Design review of a nanobody against the PTS glucose transporter subunit IIA from Clostridioides

Target sequence: MFKKLFSKNKNEEVKSNYIKGILQSPLTGKVLSITDVPDDAFSSKMLGDGIAIEPQEGVVSSPVDGEVIQVFLPSKHAICIKSEDGLEILIHIGLDTVKMNGDGFEVLVNAGDKVYCGQKLIRFNLEKIKKSVKSVITPIVITNSYDIDRVEILRTGDICIGEDLMKVYK

Starting nanobody, numbered sequentially along the chain: QVQLQESGGGLVQAGGSLRLSCAASGNVSDIATNGWYRQAPGKEREFVAGIRGRGTRYADSVKGRFTISRDNAKNTVYLQMNSLKPEDTAVYYCAAINRYTVQMYWGQGTQVTVSS

Co-folded model of the target and the binder:
Amino acid sequence: MFKKLFSKNKNEEVKSNYIKGILQSPLTGKVLSITDVPDDAFSSKMLGDGIAIEPQEGVVSSPVDGEVIQVFLPSKHAICIKSEDGLEILIHIGLDTVKMNGDGFEVLVNAGDKVYCGQKLIRFNLEKIKKSVKSVITPIVITNSYDIDRVEILRTGDICIGEDLMKVYK
Amino acid sequence: QVQLQESGGGLVQAGGSLRLSCAASGNVSDIATNGWYRQAPGKEREFVAGIRGRGTRYADSVKGRFTISRDNAKNTVYLQMNSLKPEDTAVYYCAAINRYTVQMYWGQGTQVTVSS
Repeated sequence: MFKKLFSKNKNEEVKSNYIKGILQSPLTGKVLSITDVPDDAFSSKMLGDGIAIEPQEGVVSSPVDGEVIQVFLPSKHAICIKSEDGLEILIHIGLDTVKMNGDGFEVLVNAGDKVYCGQKLIRFNLEKIKKSVKSVITPIVITNSYDIDRVEILRTGDICIGEDLMKVYK
Repeated sequence: QVQLQESGGGLVQAGGSLRLSCAASGNVSDIATNGWYRQAPGKEREFVAGIRGRGTRYADSVKGRFTISRDNAKNTVYLQMNSLKPEDTAVYYCAAINRYTVQMYWGQGTQVTVSS
């Protein structure tokens, strides 16, 4: 029998079930169209095509197997991952959260780290964010959109970390 | 902080061409993404084109007619607009996104008027 194991990024290496081009949800929450994000940089798709999630839990996990290419410091409110198939993915926790200057965020990884689909990347205090900024809506966008044809949304409504969120077509 | 200044707008006949320029000054190393937006009278501001690294994106209405490019030595972004139509008449704004905060900077705008 073939056995697959998932683990926390602190305890043991786990072989993931990442399927190239299919991003799993990095958050547990409610799915929203990227065009409904109340921020022009995201809703215009100038940063790239993607989706947004209104989080219900304070954990961001990797949507892919890949490498951390940027942790936004000192604010800790966003992270960029490059998938092993070359997608550059920005996860931006809330809107205007740079103003919190890292308060309420705990980064669990460093730039250059290898990461696996489902690996925890950032913990955040959801209640503190709700009190500090007007929106917890969290865009997830493909920033190297010149390499892709389109994004297909695989889930509407509620989603949990690890469920299939979107498919990227070359 | 980053300042953006557009130039190159004007009046042109349908079918003609214009090249807009957007010069950036200040902390230019903070810019990750550049773009162009436009606002026609009575309409909302809309995305026209964007550039990040070597990648480009275009609104469907301008694909094949407009080309965005960047000269990093001059800290200047260009919008080459060919086969202009009266529907392209608008104030054109350049925009930039901060690498570290994901905040947008805007220029003052330059008028483009395409006569039939």

The site on this IIA subunit comprised a loop carrying Lys45, Met46 and Leu47, the nearby Asp40, Ala41 and Ser44, a patch including Phe72, Leu90 and His92, and a loop from Thr143 to Asp147. All structures and binding effects here are model predictions, and experiments might show otherwise.

At the start, binder Thr33, Tyr37, Phe47, Ile97 and Met104 surrounded target Met46. Binder Tyr37 also hydrogen-bonded to target Ser44, and binder Arg57 to the backbone of target Lys45. Each trial made replacements in the current lead, initially this nanobody, and was compared with it.

Upon Ile97Val + Tyr100Ser, the complex was predicted to form about as readily, and neither replacement was kept. In CDR3, Val97 lay against target Met46 and Leu47 as isoleucine had. Tyr100 had only grazed target Phe72, His77 and Val98, and serine still grazed Phe72 and His77, so the ring apparently contributed little.

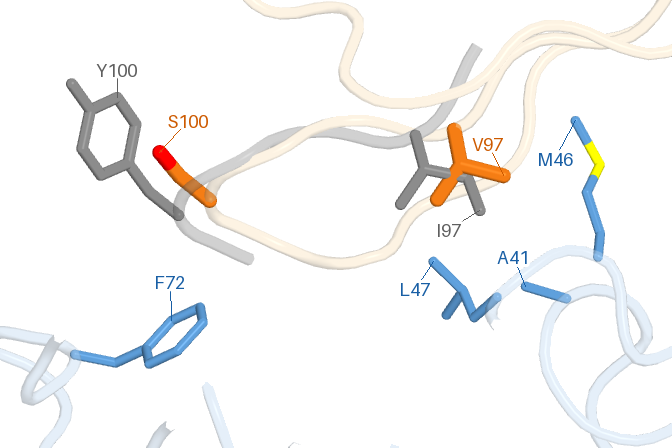
Ile97Val + Tyr100Ser near target Met46, Leu47 and Phe72, with old side chains gray, new ones orange and target residues blue. These views use one predicted model apiece and draw its polar contacts as dashes; the text follows the consensus of the predictions, so the two can differ.

Gly55Gln + Ile97Trp was predicted to weaken the interaction and was dropped. Gly55 in CDR2 had skimmed target Tyr146, while Ile97 had rested on target Met46 and Leu47. The variant could not be placed reliably. Tryptophan may have been too bulky for the isoleucine's space, though the glutamine could also have mattered.

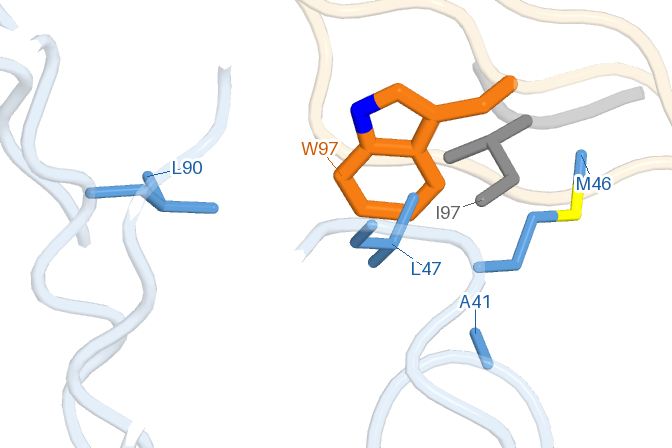
Ile97Trp beside target Ala41, Met46, Leu47 and Leu90.

The sequence containing Thr33Ile + Arg57Met was predicted to bind more loosely, leaving the lead unchanged. Thr33 in CDR1 had touched target Met46, and Arg57 in CDR2 had bonded to the backbone of target Lys45. No dependable structure emerged, but methionine cannot donate that hydrogen bond, and isoleucine lacks threonine's hydroxyl.

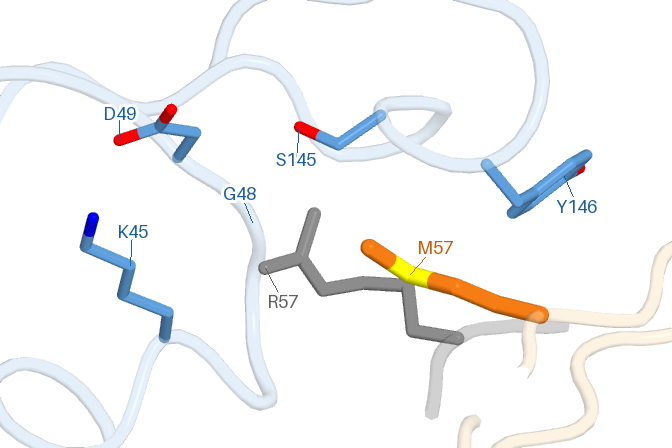
Arg57Met beside target Lys45, Gly48 and Tyr146.

With Asn34Ser + Val102Phe, the modelled complex formed more readily, and this became the current lead. Position 34 in CDR1 stayed at the fringe of target Met46. In CDR3, Val102 had contacted target Phe42, Leu47 and His92; phenylalanine gave up Phe42 but reached Phe72 and Leu90 as well. Fuller coverage of this largely hydrophobic patch was the likelier source of the gain, although the serine was not tested separately.

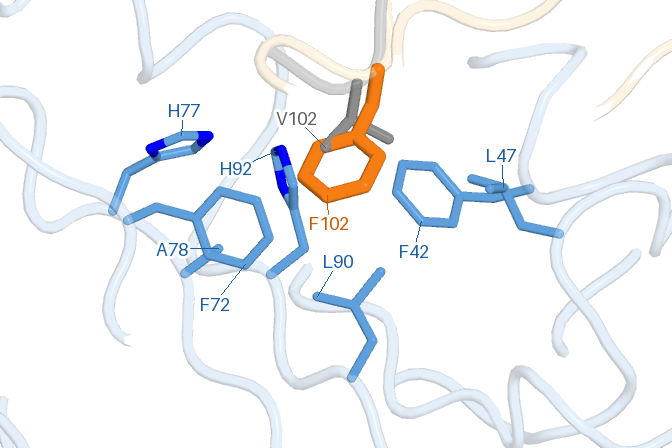
Val102Phe among target Phe42, Leu47, Phe72, Leu90 and His92.

Thr33Leu + Gly35Val greatly weakened the predicted interaction and was discarded. Both CDR1 positions had faced target Met46, the threonine directly and the glycine only marginally. The variant's placement was uncertain, but enlarging both plausibly took away room that the methionine needed.

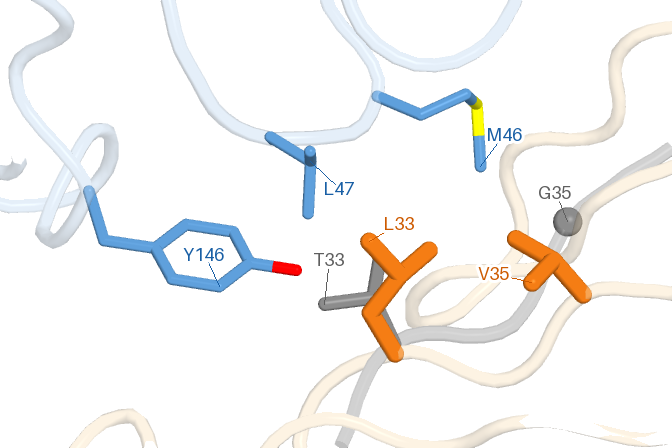
Thr33Leu + Gly35Val near target Met46 and Leu47.

The sequence containing Arg57Met + Ile97Phe was expected to bind much more loosely and was set aside. In the current lead, Arg57 had bonded to the target's Lys45 backbone and leaned on its Tyr146, while Ile97 met target Ala41, Met46 and Leu47. With no trustworthy structure, a lost bond and crowding by the new ring were both possible explanations.

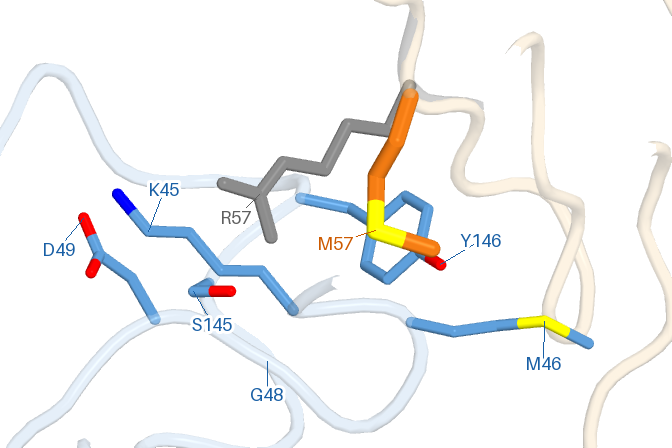
Arg57Met near target Lys45 and Tyr146, with the variant laid onto the earlier design's pose.

Upon Thr33Val + Met104Arg, the complex was predicted to form less readily, so the lead stood. Valine preserved the shape of Thr33, beside target Met46, but removed its hydroxyl. Met104 in CDR3 had lain on target Asp40 and Ala41. Arginine might seem a natural partner for that aspartate, but the model found no convincing arrangement to support such a pairing.

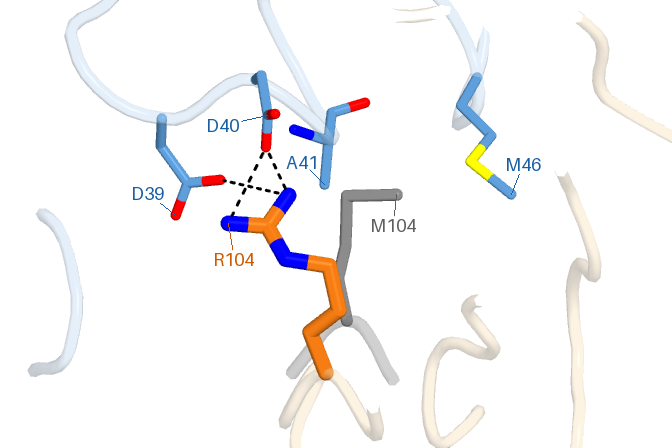
Met104Arg near target Asp39, Asp40 and Ala41.

Thr33Met + Arg57Tyr weakened the computed interaction and was not retained. It put a longer side chain where Thr33 had met target Met46, and a rigid ring where Arg57 had reached the target's Lys45 backbone. The binding geometry was unresolved. Both positions had now been changed repeatedly without benefit, though never singly.

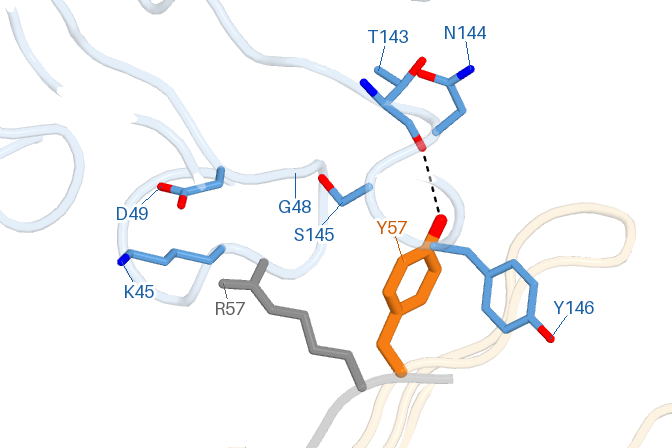
Arg57Tyr near target Lys45, Ser145 and Tyr146.

The sequence containing Arg99Lys + Phe102Trp was predicted to bind more loosely and was dropped. Arg99 in CDR3 had only brushed target Phe72, and lysine kept its charge. Phe102 had nestled among target Leu47, Phe72, Leu90 and His92, making an oversized tryptophan the more natural suspect, although no reliable structure was available to confirm it.

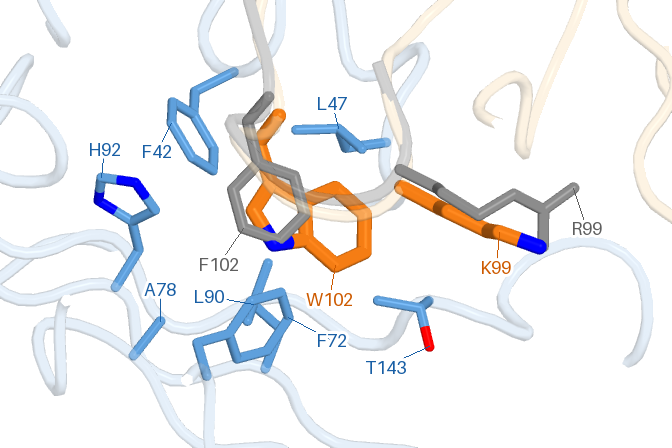
Arg99Lys + Phe102Trp near target Leu47, Phe72, Leu90 and His92.

With Thr56Ile + Tyr100Glu, the modelled complex formed about as readily, and the lead stayed. Before and after, binder position 56 in CDR2 made only glancing contact with target Tyr146, and position 100 with target Phe72 and His77. Such peripheral placement may explain why a new hydrophobic group and a negative charge were tolerated.

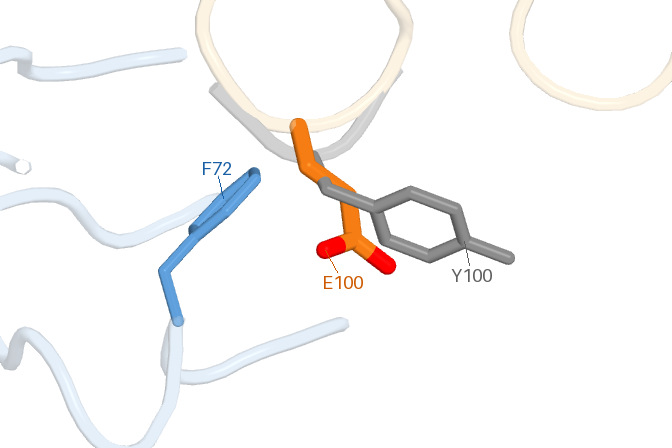
Tyr100Glu beside target Phe72.

Thr33Ile + Phe102Leu was predicted to weaken the interaction and was not carried forward. Thr33 again lost its hydroxyl beside target Met46. Leucine remained hydrophobic but may have covered target Phe72, Leu90 and His92 less well than the flat ring. The model could not position this variant with confidence.

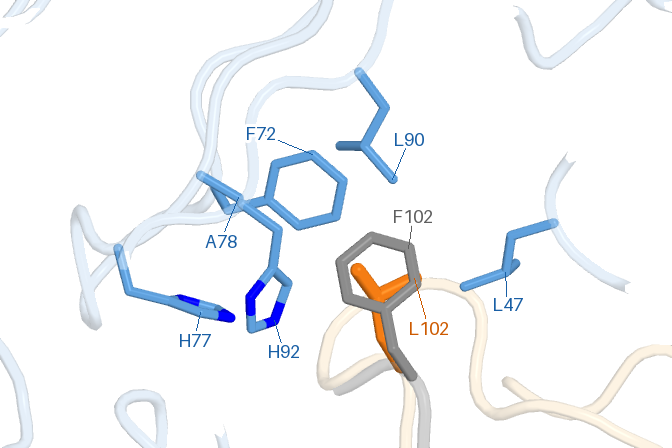
Phe102Leu among target Leu47, Phe72, Leu90 and His92.

The sequence containing Ile97Val + Met104Tyr was expected to bind more loosely and was set aside. Ile97 had touched target Ala41, Met46 and Leu47, and Met104 target Asp40 and Ala41; the new contacts could not be established. Valine's earlier tolerance cast suspicion on the stiff tyrosine, although that had been in a different background.

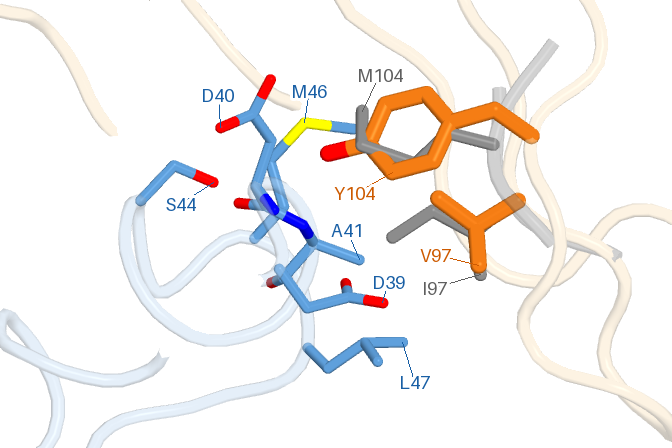
Ile97Val + Met104Tyr near target Asp40, Ala41, Met46 and Leu47.

Upon Gly55Trp + Arg99Lys, the complex was predicted to form far more readily, giving a new current lead. Where glycine had scarcely reached target Tyr146, tryptophan lay against both Tyr146 and Met46. Lys99, like the arginine, just skimmed target Phe72, so the broad new ring probably mattered more. Binder Thr33 and Tyr37 gained hydrogen bonds to the backbones of target Met46 and Asp40, respectively, while binder Arg57 lost its bond to target Lys45.

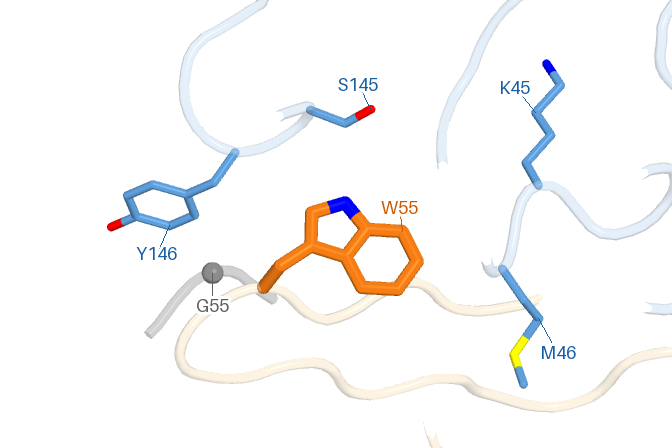
Gly55Trp beside target Met46, Ser145 and Tyr146.

Ala32Phe + Tyr100Gln strengthened the predicted interaction, and both were kept. Ala32 in CDR1 had lacked any consistent contact, whereas phenylalanine reached target Leu47 and Thr143. The glutamine's amide hydrogen-bonded to target Gln70, which tyrosine had only grazed. Binder Arg52 also settled against target Thr143, while binder Tyr37 and Trp106 lost contact with target Asp40. Either replacement, or both, could have supplied the gain.

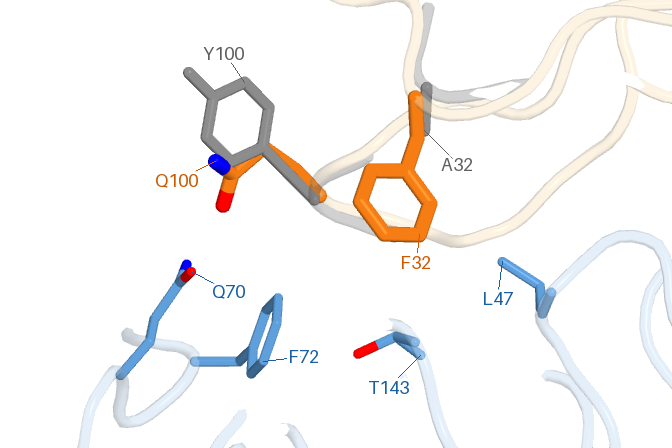
Ala32Phe + Tyr100Gln near target Leu47, Gln70, Phe72 and Thr143.

The sequence containing Lys99Gln + Thr101Lys was predicted to bind far more loosely and was discarded. Position 99 remained marginal to target Phe72. Thr101 in CDR3 had rested on target Val98, but lysine found no lasting partner. A long, charged side chain probably suited that small hydrophobic contact poorly, though the glutamine's share was unknown.

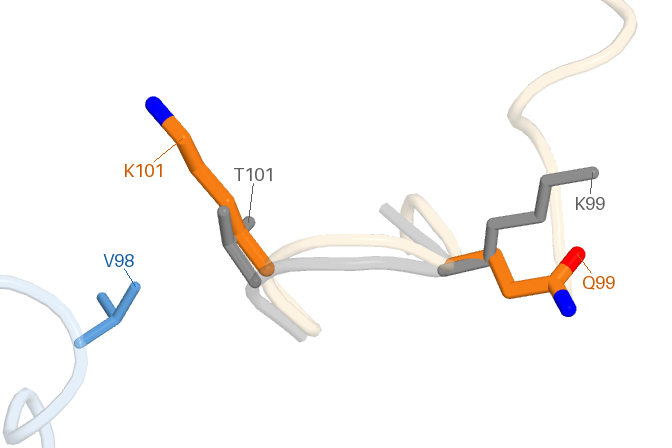
Lys99Gln + Thr101Lys near target Val98.

With Gly35Ser + Gly50Val, the modelled complex formed much less readily, and the lead held. Both glycines had bordered target Met46; serine now pressed against it, while Val50 in CDR2 remained peripheral. Binder Thr33 and Arg52 lost their hydrogen bonds to the Met46 backbone, and Thr33 also its packing there. Gains elsewhere, including bonds from binder Arg57 to target Lys45 and binder Gln103 to target Asp96, did not compensate. The added bulk may have shifted the methionine out of its seat.

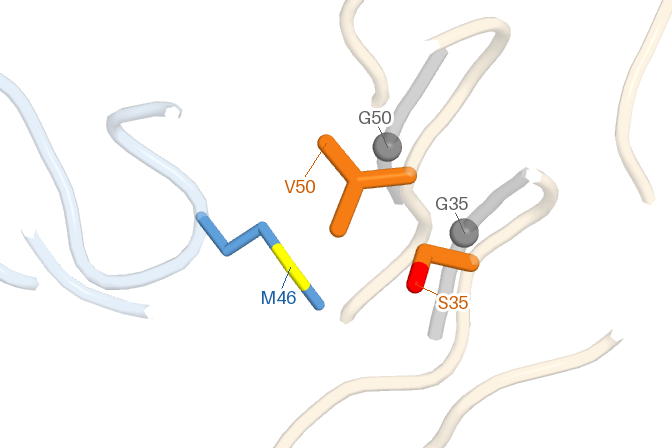
Gly35Ser + Gly50Val beside target Met46.

Lys99Arg + Phe102Tyr greatly weakened the predicted interaction and was dropped. Arg99 still only brushed target Phe72, and tyrosine kept phenylalanine's contacts with target Leu47, Phe72, Leu90 and His92. Binder Gln103 gained a bond to target Asp96, and binder Arg52 stopped packing against target Thr143. These contacts did not explain so large a loss. Burying a hydroxyl in the hydrophobic patch was one possibility, but the arginine could not be excluded.

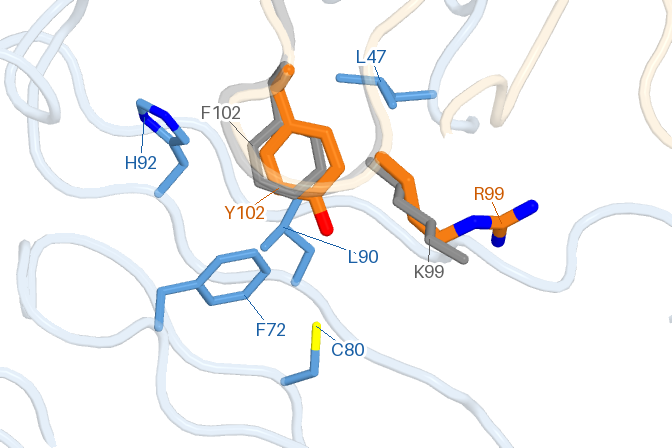
Lys99Arg + Phe102Tyr near target Leu47, Phe72, Cys80, Leu90 and His92.

The best design overall carried Ala32Phe + Asn34Ser + Gly55Trp + Arg99Lys + Tyr100Gln + Val102Phe. It was predicted to bind far better than the start, with a confidently modelled interface.

Final sequence: QVQLQESGGGLVQAGGSLRLSCAASGNVSDIFTSGWYRQAPGKEREFVAGIRGRWTRYADSVKGRFTISRDNAKNTVYLQMNSLKPEDTAVYYCAAINKQTFQMYWGQGTQVTVSS

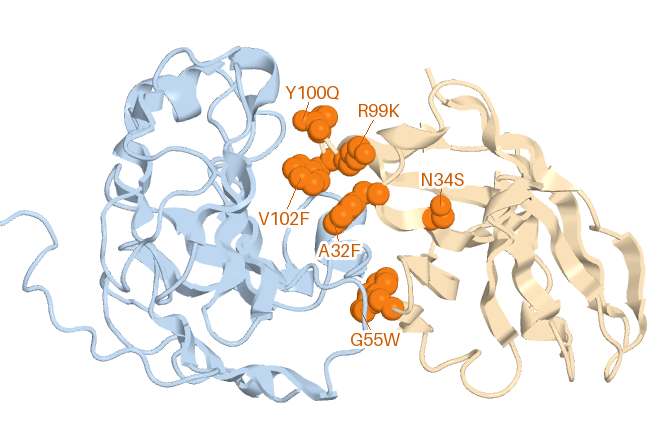
The whole final complex, with the target pale blue, the binder pale orange and side chains that differ from the start as orange spheres.

The predictions favored a binder that enclosed target Met46 and Leu47 without crowding them. That meant glycines at binder positions 35 and 50, a compact aliphatic residue at 97, and Tyr37 and Phe47 from the framework. Binder Thr33 and Arg52 hydrogen-bonded to this loop's backbone, with Arg52 also bonding to the backbone at target Thr143 and Asn144. Around this core, the favored side chains were aromatic: Phe102 against target Phe72, Leu90 and His92, Trp55 against target Met46 and Tyr146, and Phe32 against target Leu47 and Thr143.

At the edges, the predictions favored binder Gln100 for target Gln70, Thr101 for target Val98 and Met104 for target Ala41. Binder Arg45 formed a salt bridge with target Asp40, and binder Arg57 bonded to the target's Ser44 backbone despite lying near the like charge of target Lys45. The predictions disfavored designs with a hydrophobic residue at 33, added bulk at 35 or 50, methionine or tyrosine at 57, an aromatic at 97, lysine at 101, tryptophan, leucine or tyrosine at 102, and arginine or tyrosine at 104. Because every trial paired its replacements, these preferences remain inferences about individual positions.